# Nanobody edits at the interface with an enterococcal PTS subunit IIA

The target was PTS sugar transporter subunit IIA from an unclassified Enterococcus, possibly a single domain of the protein. IIA subunits relay a phosphoryl group during bacterial sugar uptake.

Target sequence: MFNVFKKSKTNNQNESQVIYAMISGYLKPITQVADDVFSAKMMGDGFAIEPSDNVIYAPSDGEIISIFPTKHAITLKLSNGAEILIHIGIDTVELEGEPFTILVNAGDSVSRQTPLAEVNFEQIKQAQKVTDVLFIITNSDQYLLKPNEVNTGNVELGSQVLNLARK

Starting nanobody (VHH, 118 residues): QVQLVEYGGGSVQAGGYLRLSCVASGSISSIVVTGWYRQAPGKERELVASILSSGNTQYADSVKGRFTISRDNAKNTVYLQMNSLKPEDTAVYYCAAVRYFRGRPDYWGQGTQVTVSS

In silico complex, binder last:
Amino acid sequence: MFNVFKKSKTNNQNESQVIYAMISGYLKPITQVADDVFSAKMMGDGFAIEPSDNVIYAPSDGEIISIFPTKHAITLKLSNGAEILIHIGIDTVELEGEPFTILVNAGDSVSRQTPLAEVNFEQIKQAQKVTDVLFIITNSDQYLLKPNEVNTGNVELGSQVLNLARK
Amino acid sequence: QVQLVEYGGGSVQAGGYLRLSCVASGSISSIVVTGWYRQAPGKERELVASILSSGNTQYADSVKGRFTISRDNAKNTVYLQMNSLKPEDTAVYYCAAVRYFRGRPDYWGQGTQVTVSS
Repeated sequence: MFNVFKKSKTNNQNESQVIYAMISGYLKPITQVADDVFSAKMMGDGFAIEPSDNVIYAPSDGEIISIFPTKHAITLKLSNGAEILIHIGIDTVELEGEPFTILVNAGDSVSRQTPLAEVNFEQIKQAQKVTDVLFIITNSDQYLLKPNEVNTGNVELGSQVLNLARK
Repeated sequence: QVQLVEYGGGSVQAGGYLRLSCVASGSISSIVVTGWYRQAPGKERELVASILSSGNTQYADSVKGRFTISRDNAKNTVYLQMNSLKPEDTAVYYCAAVRYFRGRPDYWGQGTQVTVSS
């Protein structure tokens, strides 16, 4: 006799999902990004990390949906249905992929232990562009963020940043 | 080049409704998000609502539950349905579009006045 039936009183076994820091650095709310579109949440709620390392990992369990041709952005769908845009730097589409080495393919299953990209952040800085690594929930109206805003400050890769609870 | 044109502004009494349209023409395939901004006299321009090419929507807290953004791809048109209008909603409303996940809207409409009288 399985206890799975009693645990599945809801229609969604993945109602809540922990989000982990994708890279070590300085964590801040999306509203503090020096970019009017992202900071206004025009693309969704989220956070940014000012990186102190050069490998970006998946923020939680999910599937890679797409990799942009210019390699500056990756989309993934988390196990609880959250649609995530990982955007590397600001205006870095203009670098035409040069700083980025993508380590995954569309369709790959990922976890917080899966590297997504190696990034030459010094090349981004030399191009006079912001290096912030953005985590954006493009369907954020369907989720409660706990906390509503991330705690600012230094984080290590794999630290818990927030929890996404399905509404 | 993308051109955005707004329609549907006007004057209404508090509690009323309006529907704004933003018609896009030109090289629209690279647009990833379209949104409505508003600017009241003496205030900074603020985002009201946005719709991504995926269909996902975002709303300012001040309009949640009252305004609905939607898209008709056949007409290249984004709508803003504004219900339960308040005098505080009085502003010029601008359509804006963003290409390639850039940090700023690439294109703006000319704006349409919405006036809500008490």

The site on the target combined nonpolar side chains (Val37, Phe38, Met42, Met43, Phe68, Val93) with acidic ones (Asp35, Glu83, Asp91, Glu94), along with His72, His87 and a stretch from Thr138 to Ser140. Numbering is sequential along each chain and follows no antibody scheme.

All structures and changes in binding described here were predicted, not measured. Each trial edited the template, the best nanobody up to that point, and was compared with it.

## CDR3 and the target's aspartates

Trial 1 made the edit Gly103Ser in CDR3, where the glycine had formed a backbone-to-backbone hydrogen bond with target Val37. The result was a predicted gain, and this design became the template. Serine kept that bond, added a similar one to target Asp36, packed against Asp35 and hydrogen-bonded to Asp91, although the backbone of binder Phe101 lost its bond to target His87. A small hydroxyl side chain probably suited this acidic corner, offering a donor with little bulk.

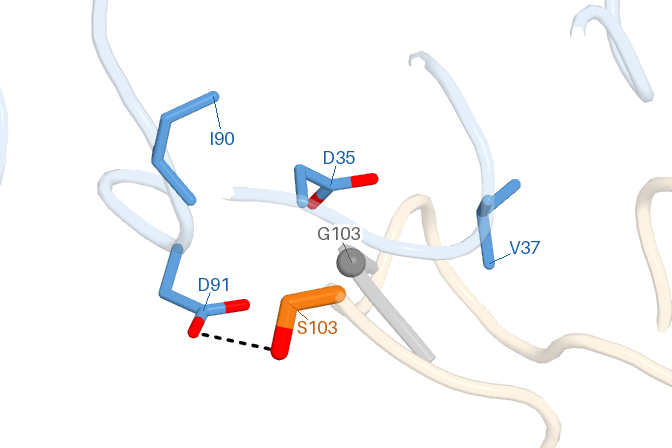
Gly103Ser beside target Asp35, Val37 and Asp91, with the old residue in gray, the new one in orange and target residues in blue. These views use one predicted model apiece and draw its polar contacts as dashes; the text follows the consensus of the predictions, so the two can differ.

Trial 2 tested Arg104Lys at the next CDR3 position, where arginine only grazed target Asp36 and Val37. Predicted binding was essentially unchanged, and the template was kept. Lysine packed against Asp36, but exchanging one flexible cation for another apparently mattered little here.

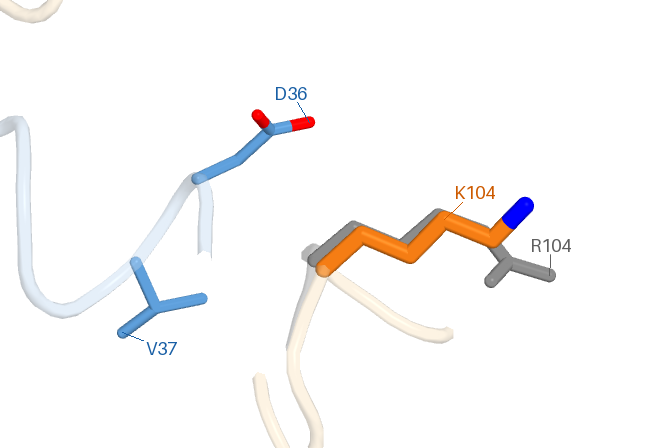
Arg104Lys near target Asp36 and Val37.

Trial 3 introduced Ser103Asn, replacing the serine that contacted target Asp35, Asp36, Val37 and Asp91. By the model, this variant was much less likely to bind, and it was dropped. Asparagine hydrogen-bonded to Asp35 and touched Phe38, but the bonds to Asp36, Val37 and Asp91 disappeared. Binder Val98, Tyr100 and Phe101 also lost or changed packing partners, suggesting that the larger amide disturbed the loop.

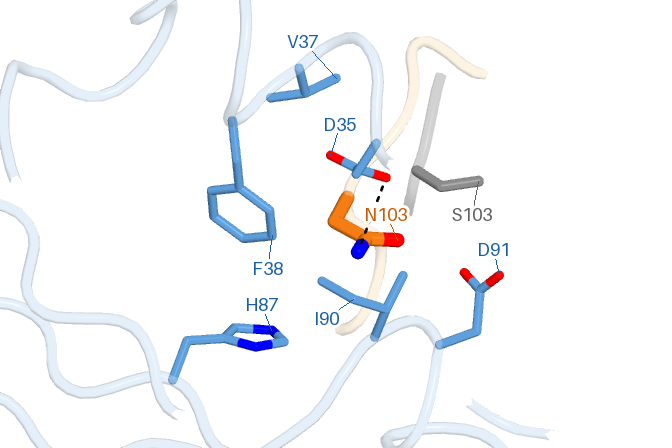
Ser103Asn among target Asp35, Val37, Phe38 and Asp91.

## CDR1 and CDR3 over the nonpolar surface

Trial 4 combined Gly35Leu + Tyr100Asn. The CDR1 glycine had scarcely reached target Met42, and the CDR3 tyrosine had packed on target Val93. The pair gave a predicted gain and was carried forward. Leucine packed on target Val37 and Met42, while asparagine lay only loosely near Phe68, His72 and Val93. Around target Met42, binder Gln58 gained contact as Val33 and Tyr37 lost it, and binder Ser103 gained a hydrogen bond to target Asp35. Filling the space beside the methionine was a plausible benefit, but neither edit was tested alone.

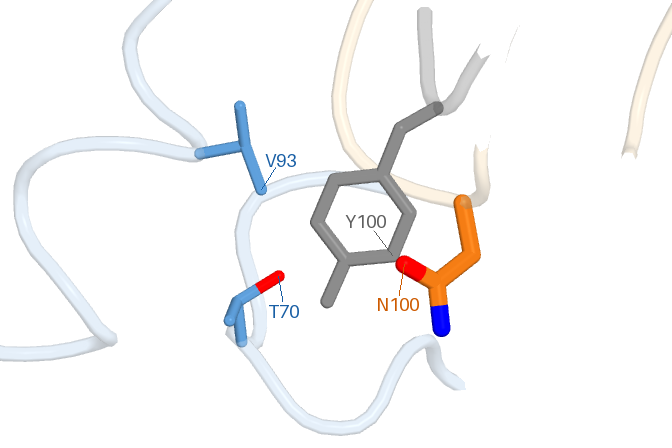
Tyr100Asn near target Thr70 and Val93.

Trial 5 paired Val32Thr + Arg104Lys. The CDR1 valine had no stable target contact, and the arginine by now formed a salt bridge with target Asp91. The model rated this design more likely to bind, making it the new template. Threonine packed on target Phe68, and lysine packed on Asp91 while forming salt bridges with both it and Asp35. Either could have helped: Arg104Lys alone had been neutral in trial 2, but in a different template.

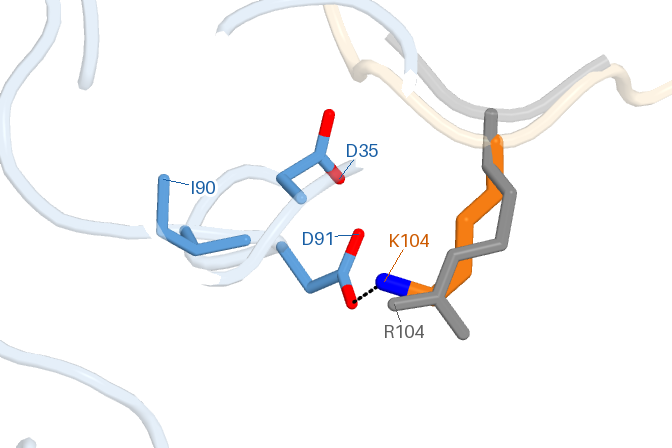
Arg104Lys beside target Asp35, Ile90 and Asp91.

Trial 6 applied Leu35Arg to the CDR1 leucine resting on target Met42. A large predicted loss followed, so leucine stayed. Arginine touched target Val37 instead, and binder Ser50 lost both its packing on Met42 and its hydrogen bond to that residue's backbone. A long, charged side chain was probably hard to accommodate on this nonpolar patch.

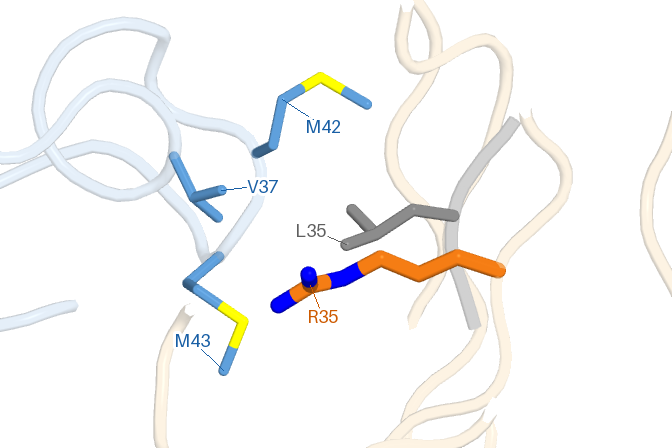
Leu35Arg near target Val37, Met42 and Met43.

Trial 7 made Arg102Met + Ser103Tyr in CDR3. The arginine had packed on target Val93 and formed a salt bridge with Glu94, while the serine had bonded to Asp35 and touched Phe38. The variant was less likely to bind, by the model, and was set aside. Methionine kept the Val93 contact without the salt bridge. Tyrosine spread over target Asp35, Phe38, His87, Ile90 and Asp91, hydrogen-bonding to the last. These added contacts did not yield a net benefit, and the lost charge, the added bulk or both may have been responsible.

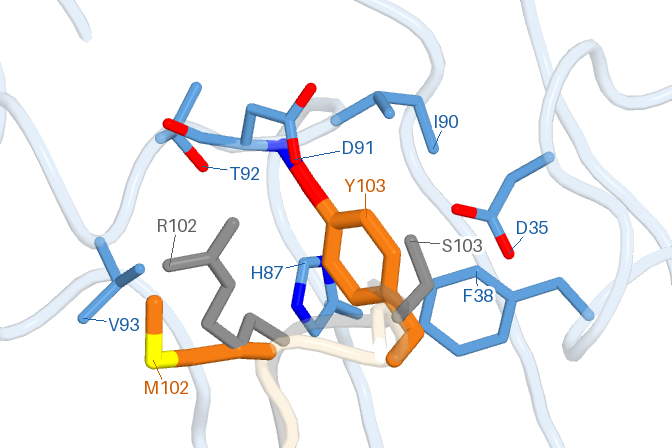
Arg102Met + Ser103Tyr among target Asp35, Phe38, His87, Asp91 and Val93.

Trial 8 tested Phe101Leu in CDR3, where the ring had packed on target Met43, Phe68 and Leu85 and the backbone had bonded to His87. The edit brought a predicted gain and entered the template. Leucine kept only Phe68 of those packing partners, but its backbone now bonded to both target His72 and His87. Binder Asn100 gave up its own backbone bond to His72 and packed on Phe68. The smaller side chain may have let the loop settle better against the histidines.

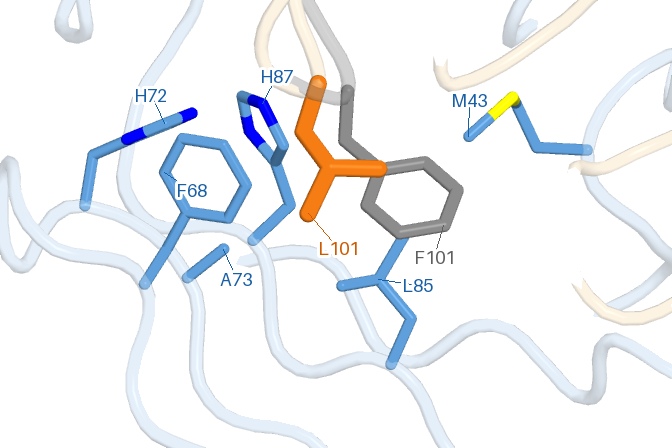
Phe101Leu among target Met43, Phe68, His72, Leu85 and His87.

## CDR2 and CDR3 around the methionines and Phe68

Trial 9 introduced Gln58Leu in CDR2. The glutamine had lain across target Met42, Met43 and Gly44 and hydrogen-bonded to the backbone of Thr138. The model predicted a large loss, and the edit was discarded. Leucine still packed on Met43 and Gly44 but left Met42 and lost the hydrogen bond, and binder Leu101 lost its bond to target His72. The position appeared to need a polar group able to pair with the target's backbone.

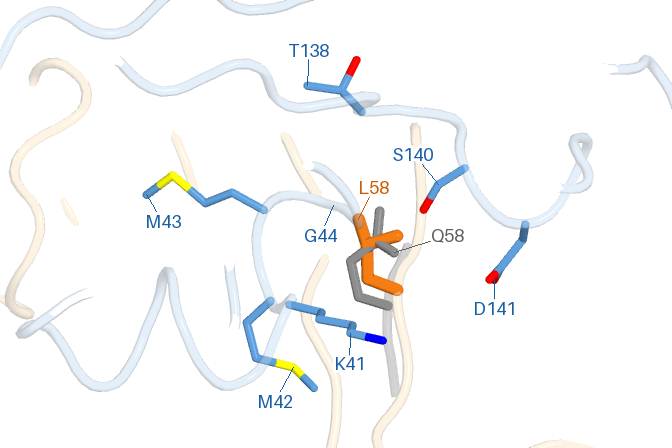
Gln58Leu near target Met42, Met43, Gly44 and Thr138.

Trial 10 made Asn100Gly, removing the CDR3 side chain that packed on target Phe68. This design was predicted to be less likely to bind and was not retained. Glycine made only marginal contact with target Phe68, His72 and Val93. Binder Lys104 stopped packing on target Asp91, though Ser103 gained a hydrogen bond there. Reduced packing and a more flexible loop were both plausible causes.

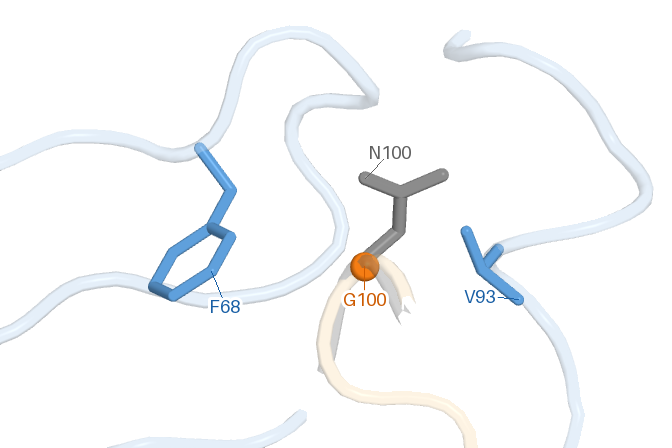
Asn100Gly near target Phe68 and Val93.

Trial 11 combined Leu52Val + Tyr59Asn in CDR2. The leucine had spanned target Met43 and Thr138, whereas the tyrosine only brushed Met42. The outcome was a large predicted loss, leaving the template in place. Valine reached Met43 but not Thr138, asparagine remained peripheral, and binder Leu35 lost contact with target Met42. The shorter side chain at 52 could have left a gap, or the tyrosine could have been supporting the nanobody's own structure; the trial did not separate these effects.

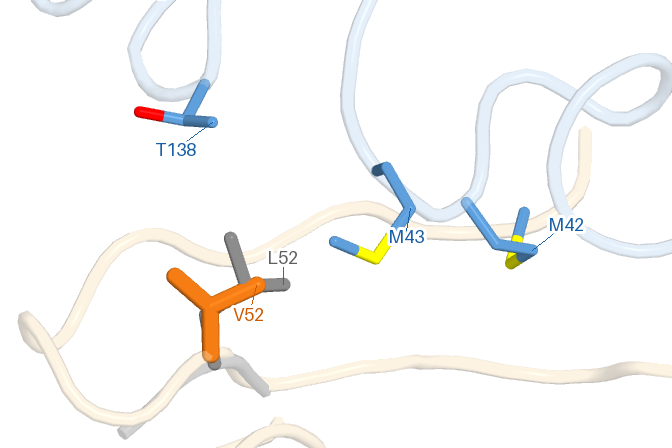
Leu52Val near target Met42, Met43 and Thr138.

Trial 12 tested Asn100Leu, again replacing the asparagine that lay against target Phe68. It produced a predicted loss, and asparagine was kept. Leucine did not pack on Phe68, and its backbone took over the bond to target His72 from binder Leu101. Leu101 gained packing on target Met43 and His87, but binder Lys104 lost its salt bridge to target Asp35. Taken with the glycine result, this suggested that asparagine helped hold a favorable loop shape.

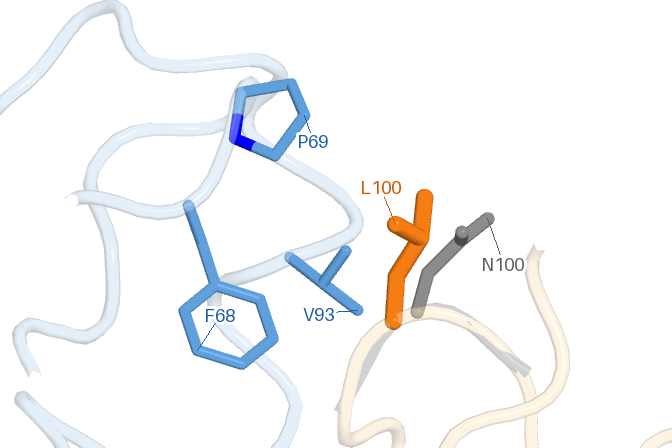
Asn100Leu near target Phe68, Pro69 and Val93.

Trial 13 applied Tyr59Phe to the CDR2 tyrosine at the fringe of target Met42. The design was about as likely to bind as the template, by the model, and was not adopted. Phenylalanine made the same faint contact, so the hydroxyl seemed dispensable.

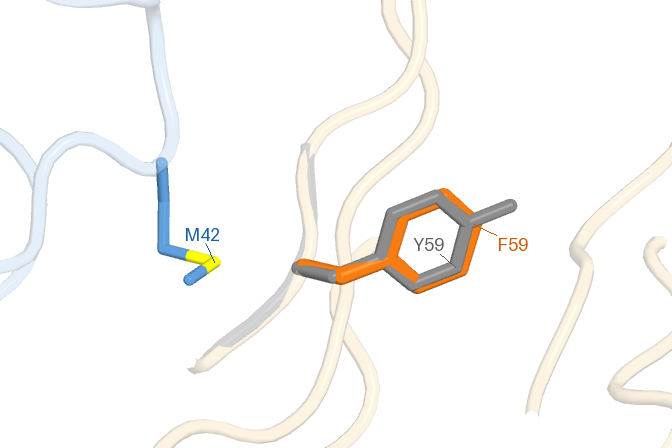
Tyr59Phe near target Met42.

Trial 14 paired Val33Leu + Gln58Asn. The CDR1 valine had packed on target Met43, and the glutamine had covered Met42 to Gly44 while bonding to the Thr138 backbone. No clear change in binding was predicted, and the template stood. Leucine kept the Met43 contact, while asparagine packed on target Lys41 and Met42 and bonded to the Met42 backbone. Unlike leucine at 58, the shorter amide found another backbone partner, which may explain the tolerance, although offsetting effects of the two edits could not be excluded.

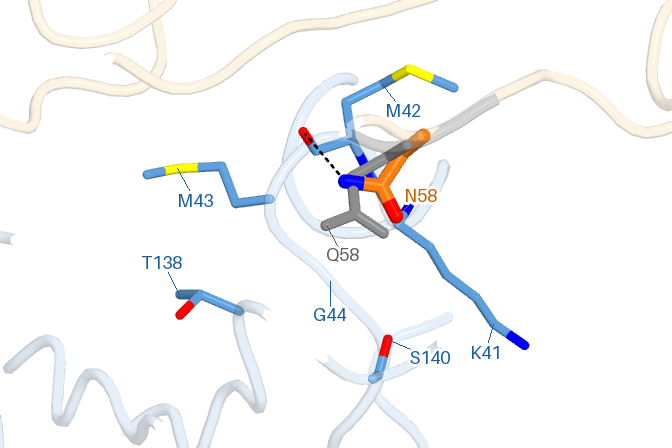
Gln58Asn near target Lys41, Met42, Met43 and Thr138.

Trial 15 made Ser50Gly + Ser103Thr. Ser50, in CDR2, had packed on target Met42 and bonded to its backbone, and Ser103 had contacted target Asp35 and Phe38. The model judged the pair less likely to bind, and it was not kept. Glycine all but lost Met42, whereas threonine preserved the serine's contacts and added target Val37. Binder Asn100 and Leu101 lost their contacts with target Phe68 and His72, respectively. The missing hydroxyl at 50 or a loop shift caused by the branched threonine could each have contributed.

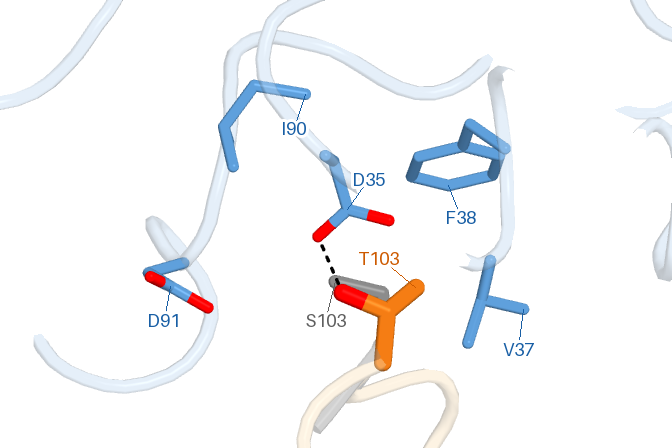
Ser103Thr among target Asp35, Val37, Phe38 and Asp91.

## The interface as a whole

The best design came from trial 8 and carried Val32Thr + Gly35Leu + Tyr100Asn + Phe101Leu + Gly103Ser + Arg104Lys. By the model, it was far more likely to bind than the starting nanobody, and its interface was predicted with confidence.

Final sequence: QVQLVEYGGGSVQAGGYLRLSCVASGSISSITVTLWYRQAPGKERELVASILSSGNTQYADSVKGRFTISRDNAKNTVYLQMNSLKPEDTAVYYCAAVRNLRSKPDYWGQGTQVTVSS

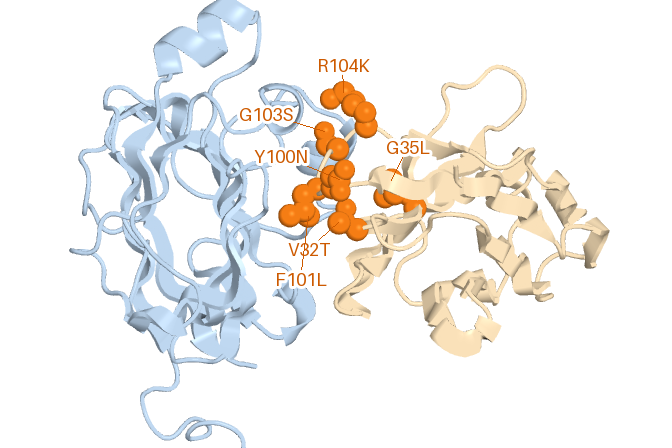
The final complex, with the target in pale blue, the binder in pale orange and the side chains that differ from the start as orange spheres.

The predictions favored nonpolar cover for target Met42 and Met43, supplied by binder Val33, Leu35, Leu47 and Leu52, and bordered by polar side chains that bonded to the target's backbone. These were Ser50, an amide at 58, and Asn56, which contacted target Glu83 and Thr138 but was never varied. In CDR3, they favored asparagine at 100 and leucine at 101 against target Phe68, with the backbone of 101 reaching His72 and His87. The target's acidic edge was best met by a small serine at 103 and by cations at 102 and 104, facing Glu94 and the Asp35 and Asp91 pair, respectively.

The predictions disfavored arginine at binder position 35, leucine at 58, glycine or leucine at 100, and asparagine at 103. Other enlargements of Ser103, shortening of Leu52, and removal of the Ser50 hydroxyl, the Tyr59 ring or the Arg102 charge also accompanied predicted losses, though only in paired edits.